Designing a minibinder for a Halomonas lysozyme inhibitor domain protein

How can a helical binder grip a surface built largely of β-strands, where greasy side chains lie among small polar and charged ones? Covering nonpolar surface is favorable, but polar groups that lose their water need new partners. Here an 80-residue minibinder faces that problem on a C-type lysozyme inhibitor domain-containing protein from Halomonas. All structures and binding outcomes are computer predictions, not measurements.

Target sequence: MWLRTLLLLLITGWTTSAWADWRSADSHQALGDGATAQSSDSGGHTLALMCREGETTLTLSGYGAESRSDLNRPLDVLVDGIGYRLESHHSSSADIWIADAPRGLLTTLQGGKVAVVTPHQGDPARFSLQGASAPIDRVLAACRG

Starting binder: DIEDFLERFDRMDSPEERRRAAERMERAMESFSNERLMRYFEGFQGLAEGAERSGDPDRAEIFSRLSMAALALFVRNELN

Here is the predicted structure of the unmutated complex.
Amino acid sequence: MWLRTLLLLLITGWTTSAWADWRSADSHQALGDGATAQSSDSGGHTLALMCREGETTLTLSGYGAESRSDLNRPLDVLVDGIGYRLESHHSSSADIWIADAPRGLLTTLQGGKVAVVTPHQGDPARFSLQGASAPIDRVLAACRG
Amino acid sequence: DIEDFLERFDRMDSPEERRRAAERMERAMESFSNERLMRYFEGFQGLAEGAERSGDPDRAEIFSRLSMAALALFVRNELN
Repeated sequence: MWLRTLLLLLITGWTTSAWADWRSADSHQALGDGATAQSSDSGGHTLALMCREGETTLTLSGYGAESRSDLNRPLDVLVDGIGYRLESHHSSSADIWIADAPRGLLTTLQGGKVAVVTPHQGDPARFSLQGASAPIDRVLAACRG
Repeated sequence: DIEDFLERFDRMDSPEERRRAAERMERAMESFSNERLMRYFEGFQGLAEGAERSGDPDRAEIFSRLSMAALALFVRNELN
């Protein structure tokens, strides 16, 4: 009984969940998931990075529904002058771009100051990378395995 | 429904009960359709942001975790 109470306290985490810039979570182990890290910009857009079954994935959301759906579209990520062009899948019913993210992009994000993410035919969204290193470490650690 | 979950969640007496309710919600989301998962991602994200503005970090952390779990499940389903 007391062991269960101690384990429950670990879930509240000593991670100072600074509300603003970057957050992370591990998925529950019963789900077989890895870890996620995400941030929002001032325009209501969300950039998320995750590891699931050894694959690193990037999502971008918050642009509103679009009538053209489910087309593979380029998604550009610029980090302090270093550019990545990702192949993305857009789900119009869900307002999300989903792309495979090379692990090198994740490490570049950890060392950067600002990421500018531009979906196909969408306005660029700017994300502060302040505080991103530790949340992204959790994603990379989950993907190593 | 998120509203029904919130009513039960807010009536719970202890942090342990609230955490267990969140774990049950994560398990329930495993069976949700992608449309429902996106509503839960957005719904819990808004609730987490509201909790941050209200100065309730424990509440914000739980809802942020639920939001991220919903998104992760959505991505898994989309890529499968």

The starting binder meets the target through its third and fourth helices. Each candidate edits the best binder so far, called the parent sequence, and is compared with it.

1. What does Glu16Phe + Arg19Tyr + Met68Glu + Arg76Tyr do to the starting binder? Predicted binding is greatly reduced. Binder Met68 lies across the target's Arg23, Ser24, Ala25, Thr36 and Gln38, whereas glutamate retains only Ala25 and Thr36. None of the new aromatic residues finds a steady partner. A shorter, charged side chain at 68 is the likeliest cost, though the edits are not separated.

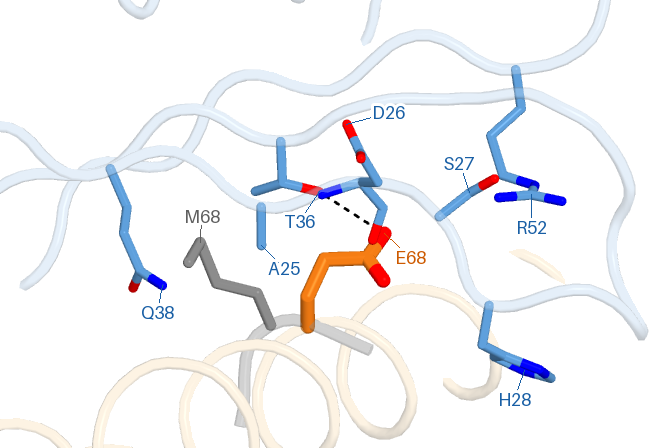
Met68Glu near target Ala25, Thr36 and Gln38, with the old side chain gray, the new one orange and target residues blue. Only one of the repeated predictions is pictured each time, with dashes for its possible hydrogen bonds; the description keeps to bonds found in a majority of the models.

2. How does Arg76His fare alone? The modelled interaction gets stronger. The arginine only grazes the target's Arg52, while histidine rests against target Leu31. Binder Glu26, Glu30 and Leu73 also gain contacts with that short target helix, which probably outweighs a lost hydrogen bond from binder Arg65. This becomes the parent sequence.

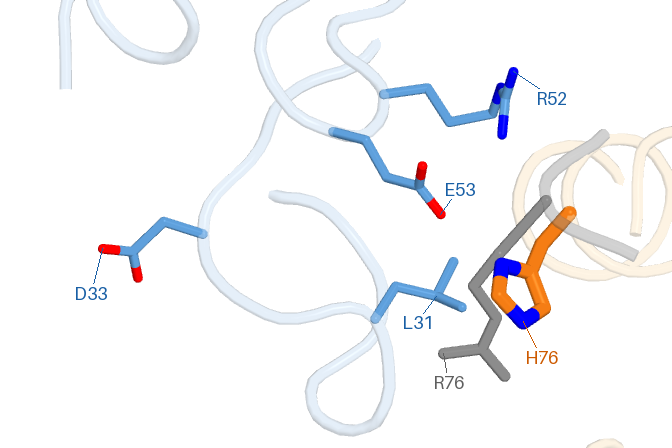
Arg76His with target Leu31 and Arg52.

3. What follows from Met25Gln + Gln45Leu + Ala48Gln + Arg65Ala? Predicted binding is improved. Position 45 trades a hydrogen bond to the target's Thr46 for light contacts there and nearby, and binder Ser67 gains a hydrogen bond to target Gln38. The other edited positions touch little or nothing, so the contacts give no clear explanation. All four edits carry forward.

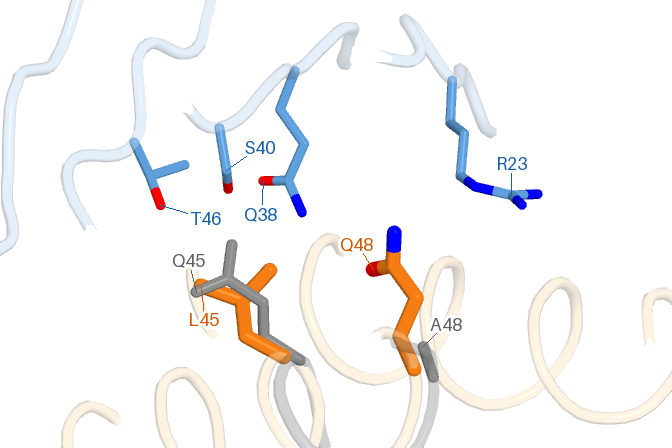
Gln45Leu and Ala48Gln with target Arg23, Gln38, Ser40 and Thr46.

4. What is the effect of Glu26Thr + Phe41Tyr + Ala65Met + Met68Arg? The modelled interaction is far weaker, and the binder cannot be placed reliably. Arginine would bring positive charge into the broad contact made by binder Met68, close to the target's Arg23. That is a plausible cause, but there are no trustworthy new contacts to check.

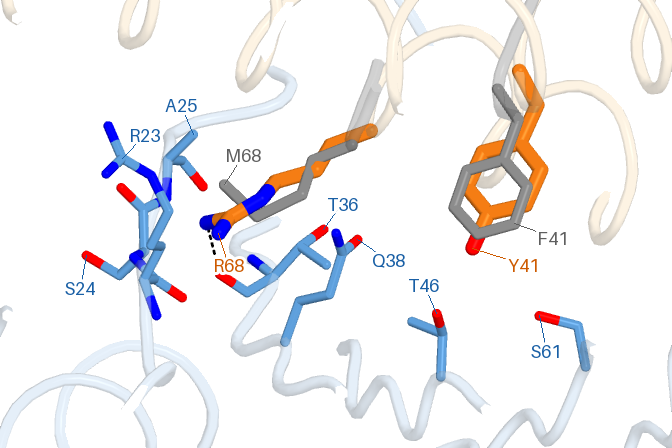
Met68Arg and Phe41Tyr with target Arg23, Thr36, Gln38 and Thr46.

5. Where does Glu30Gln + Ala60Glu + Met68Leu + Leu71Arg lead? Predicted binding falls steeply, with no dependable arrangement of the complex. Binder Leu71 normally leans on the target's Met50, an unlikely partner for a charge. At 68, leucine stays nonpolar but lacks methionine's reach and flexibility. Either edit could be responsible.

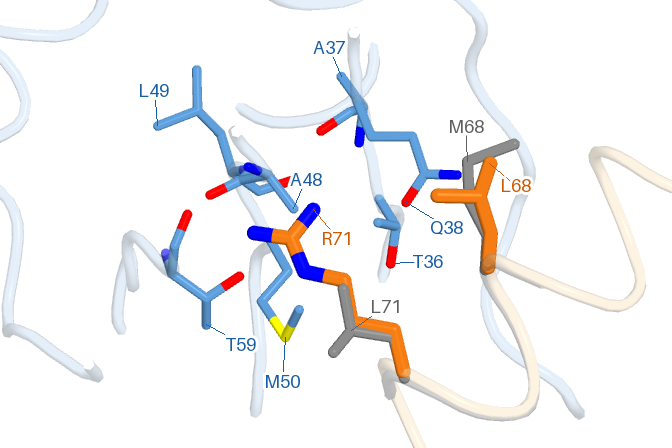
Met68Leu and Leu71Arg, overlaid on the parent sequence's pose, with target Thr36, Gln38 and Met50.

6. What about Phe41Asn + Gln48Asp + Met68Tyr + Leu71Ser? Predicted binding is sharply reduced, and the binder's position is again uncertain. Small polar residues replace the binder's nonpolar contacts with target Thr46 and Met50, while a rigid ring replaces Met68. Lost packing and poor fit may both contribute.

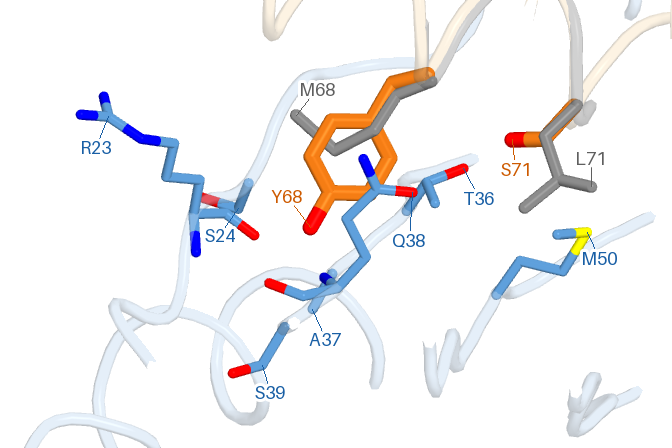
Met68Tyr and Leu71Ser, overlaid on the parent sequence's pose, with target Arg23, Thr36, Gln38 and Met50.

7. How does the complex respond to Arg27Glu + Ala72Gly + Val75Asn + Asn80Arg? The modelled interaction weakens greatly, leaving no credible docking. Binder Val75 helps cover the target's Met50, a job for which polar asparagine seems ill suited. Glycine may also loosen the fourth helix, and the new Arg80 could be repelled by target Arg52.

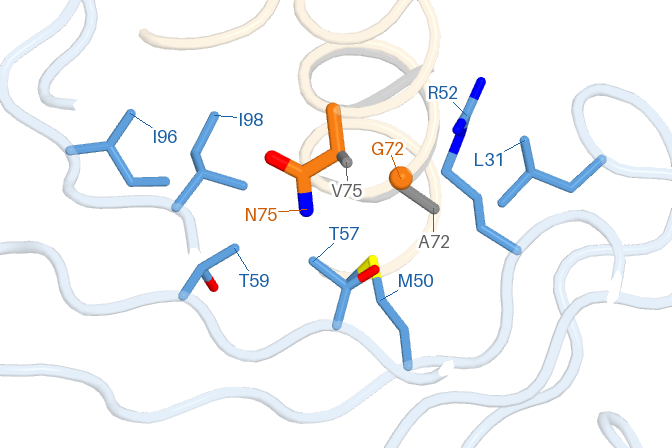
Val75Asn and Ala72Gly with target Leu31, Met50 and Arg52.

8. What does Leu71His do by itself? Predicted binding drops a long way. Histidine keeps the contact with the target's Met50, adds Ile96 and forms hydrogen bonds to target Gln38 and Thr59, so the contacts alone do not explain the loss. Burying a polar ring may cost more than those bonds repay, which would also fit the results with arginine and serine here.

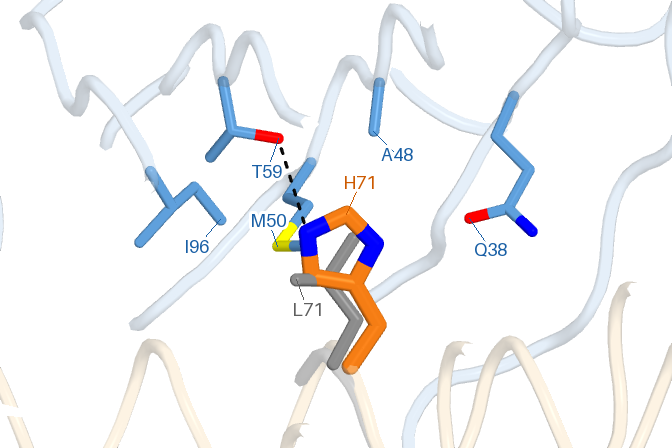
Leu71His with target Gln38, Met50, Thr59 and Ile96.

9. What comes of Gln48Val + Glu78Gln + Asn80Val? The modelled interaction gets weaker. Binder Glu78 hydrogen-bonds to the target's Ser91, whereas glutamine keeps only the contact with target Ile98. Binder Phe74 also loses touch with that serine, and neither valine finds a steady partner. The carboxylate may help hold this target loop.

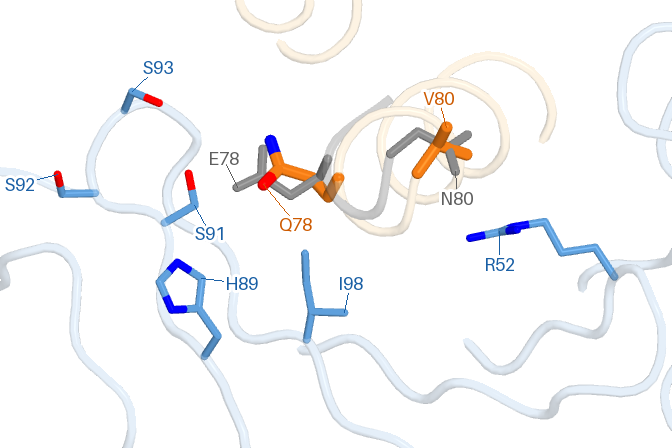
Glu78Gln and Asn80Val with target Arg52, Ser91 and Ile98.

10. How does Glu30Lys + Phe41Ile + Leu73Arg + Leu79Trp compare? Predicted binding is much reduced. Tryptophan reaches farther, to the target's Ala99 and Asp100, and both new basic residues bond to target backbone. However, the binder loses Phe41's contact with target Thr46, Leu73's with Leu31 and Ser67's hydrogen bond to Gln38. The gains at the rim apparently cannot compensate.

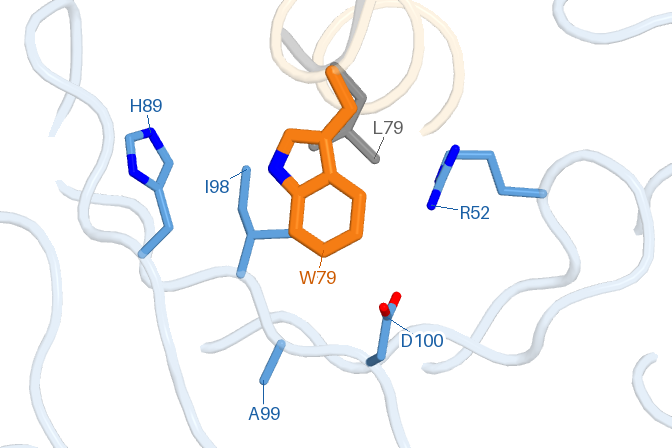
Leu79Trp with target Arg52, Ile98, Ala99 and Asp100.

11. What happens with Glu30Arg + Met38Phe + Phe41Tyr + His76Lys? Predicted binding improves. Phenylalanine extends the contact at 38 from the target's Ala94 to Asp95 and Ile96, and the tyrosine hydroxyl bonds to target Ser61. Arginine exchanges a bond to target His28 for one to the Gln29 backbone, while lysine only brushes Leu31 and Arg52. The aromatic pair may supply the gain, suggesting that Tyr41 was not the trouble in candidate 4. All four edits enter the parent sequence.

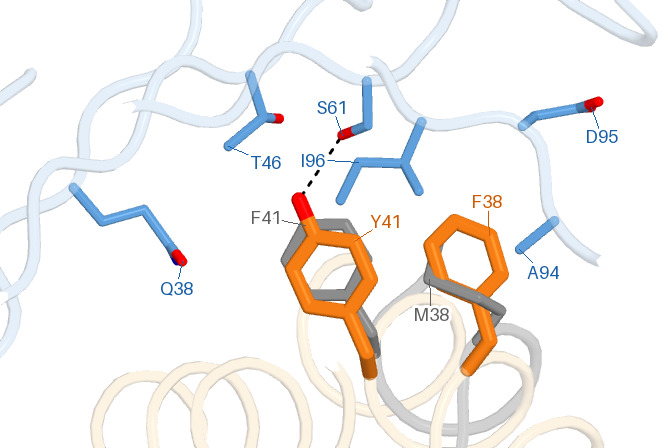
Met38Phe and Phe41Tyr with target Ser61, Ala94, Asp95 and Ile96.

12. What results from Glu52Asp + Ala60Thr + Phe74Gln + Asn80Gln? The modelled interaction becomes much weaker, and the binder shifts. Its Phe74 contact with the target's Ala94 and Ile96 disappears, as do the Glu52 salt bridge to target Arg23 and the Asn80 hydrogen bond to target Arg52. Aspartate may be too short, but the shift makes individual losses hard to assign.

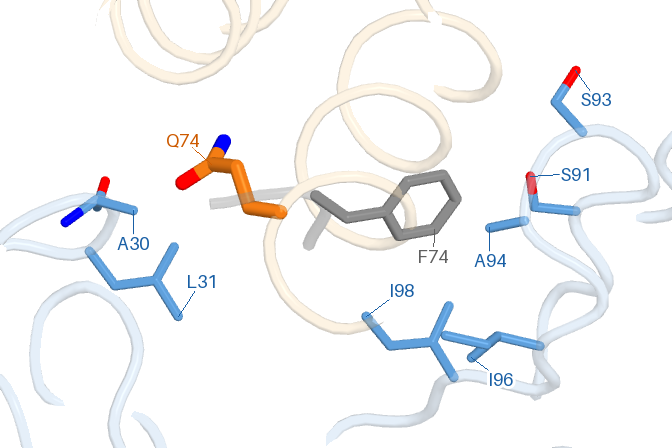
Phe74Gln with target Ala30, Leu31, Ala94 and Ile96.

13. Where does Glu26Tyr + Arg30Ser + Phe38Leu + Ala69Asn leave the design? Predicted binding is heavily reduced. Tyrosine gains contacts with the target's Ser27, His28 and Leu31, but serine loses the backbone bond to target Gln29. Leucine, like the earlier methionine, reaches only target Ala94, which suggests that a ring covers this loop better.

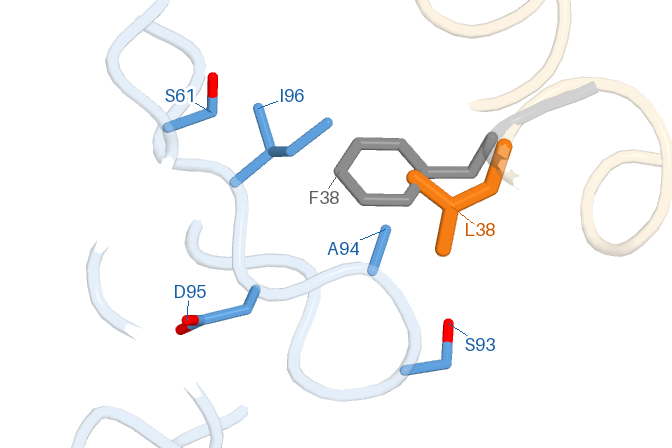
Phe38Leu with target Ala94, Asp95 and Ile96.

14. What does Tyr41His + Glu49Ala + Met68His + Lys76Glu bring? A much weaker modelled interaction results. Position 41 loses its hydrogen bond to the target's Ser61. Histidine at 68 keeps methionine's partners and adds a bond to target Thr36, so any cost there is not evident from contacts. As at 71, burying a polar ring may be unfavorable.

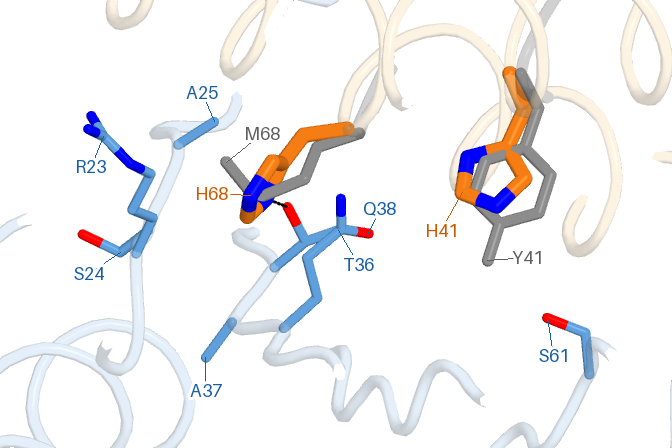
Met68His and Tyr41His with target Arg23, Thr36, Gln38 and Ser61.

15. How does Glu26Ile + Pro57Glu + Ala69Val perform? The modelled interaction strengthens. Isoleucine settles against the target's Gln29 and Ala30, where glutamate only skimmed Gln29. Proline had no steady partner, but its replacement forms a salt bridge with target Arg23. Valine makes only light contact. Together these gains probably outweigh binder Arg30's lost backbone bond, and all three edits are kept.

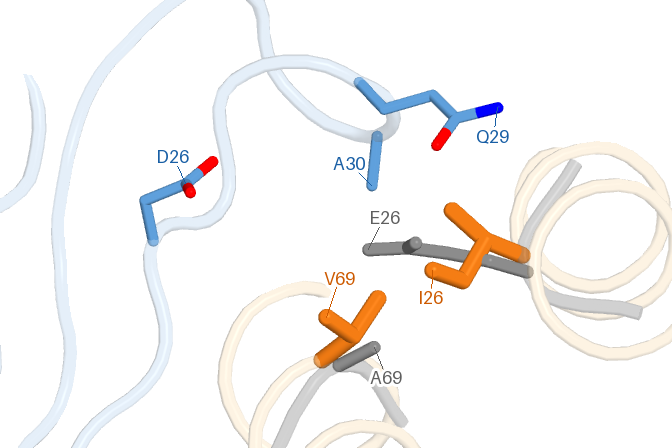
Glu26Ile and Ala69Val with target Asp26, Gln29 and Ala30.

16. What changes with Phe38Trp + Gln48Ile + Glu49Leu + Phe74Tyr? Predicted binding is reduced. Tryptophan reaches no new partners, while tyrosine adds hydrogen bonds to the target's Ser91 and Ser93. Binder Tyr41 switches its bond from target Ser61 to Gln38, and binder Leu45 and Lys76 lose contacts. The larger rings may disturb the fit, although the other edits could contribute.

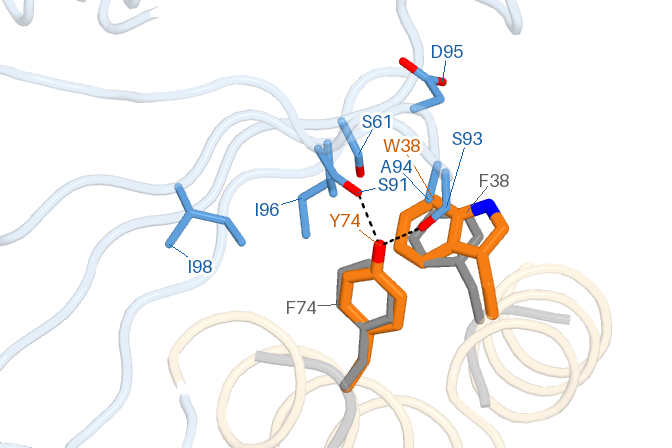
Phe74Tyr and Phe38Trp with target Ser91, Ser93, Ala94 and Ile96.

17. What is the outcome of Leu45Phe + Glu52Lys + Val75Leu + Leu79Ala? Predicted binding falls substantially. The larger residues at 45 and 75 touch more of the target, but lysine replaces the salt bridge to target Arg23 with a like charge. Binder Ile26 also loses its contacts, and Tyr41 its hydrogen bond. Charge repulsion is a likely contributor, though it is not tested alone.

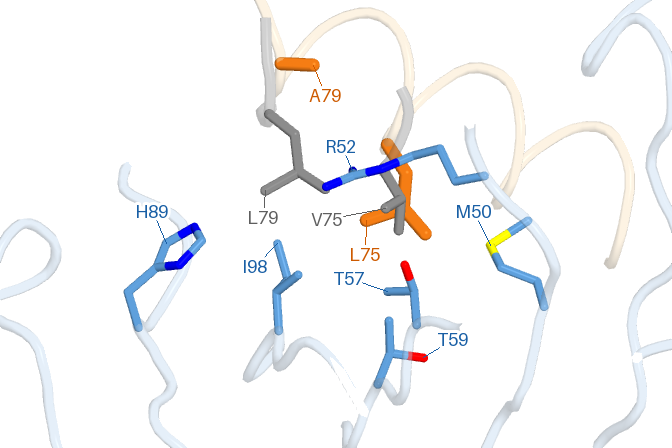
Val75Leu and Leu79Ala with target Met50, Arg52, Thr59 and Ile98.

The best design is candidate 15, which accumulates the edits of candidates 2, 3, 11 and 15, with lysine superseding histidine at 76. Its predicted binding is far stronger than the starting binder's, and its interface is modelled with confidence.

Final binder: DIEDFLERFDRMDSPEERRRAAERQIRAMRSFSNERLFRYYEGFLGLQEGAERSGDEDRAEIFSALSMVALALFVKNELN

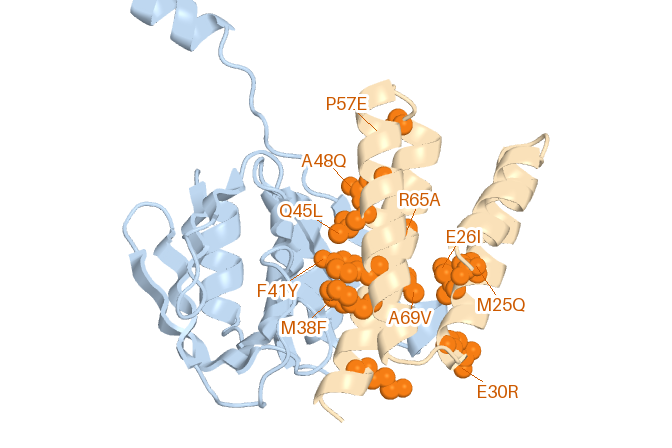
The final complex, with the target pale blue, the binder pale orange and side chains that differ from the start as orange spheres.

What does this target want? The predictions favor a nonpolar center on the fourth helix: flexible Met68 across the target's strands, Leu71 and Val75 over target Met50, and Phe74 against target Ala94 and Ile96. Binder Phe38 covers the same loop, while Ile26 and Leu73 give nonpolar contact with the target's short helix.

Around that center, they favor well-placed polar groups: binder Glu52 and Glu57 at target Arg23, Tyr41 at Ser61, Ser67 at Gln38 and Glu78 at Ser91. They argue against polar or charged residues at binder positions 68, 71, 74 and 75, positive charge near target Arg23, and extra bulk or hydrogen bonds that cost existing contacts. Among these warnings, only the one for position 71 rests on an isolated edit; the others are inferred from edits made together.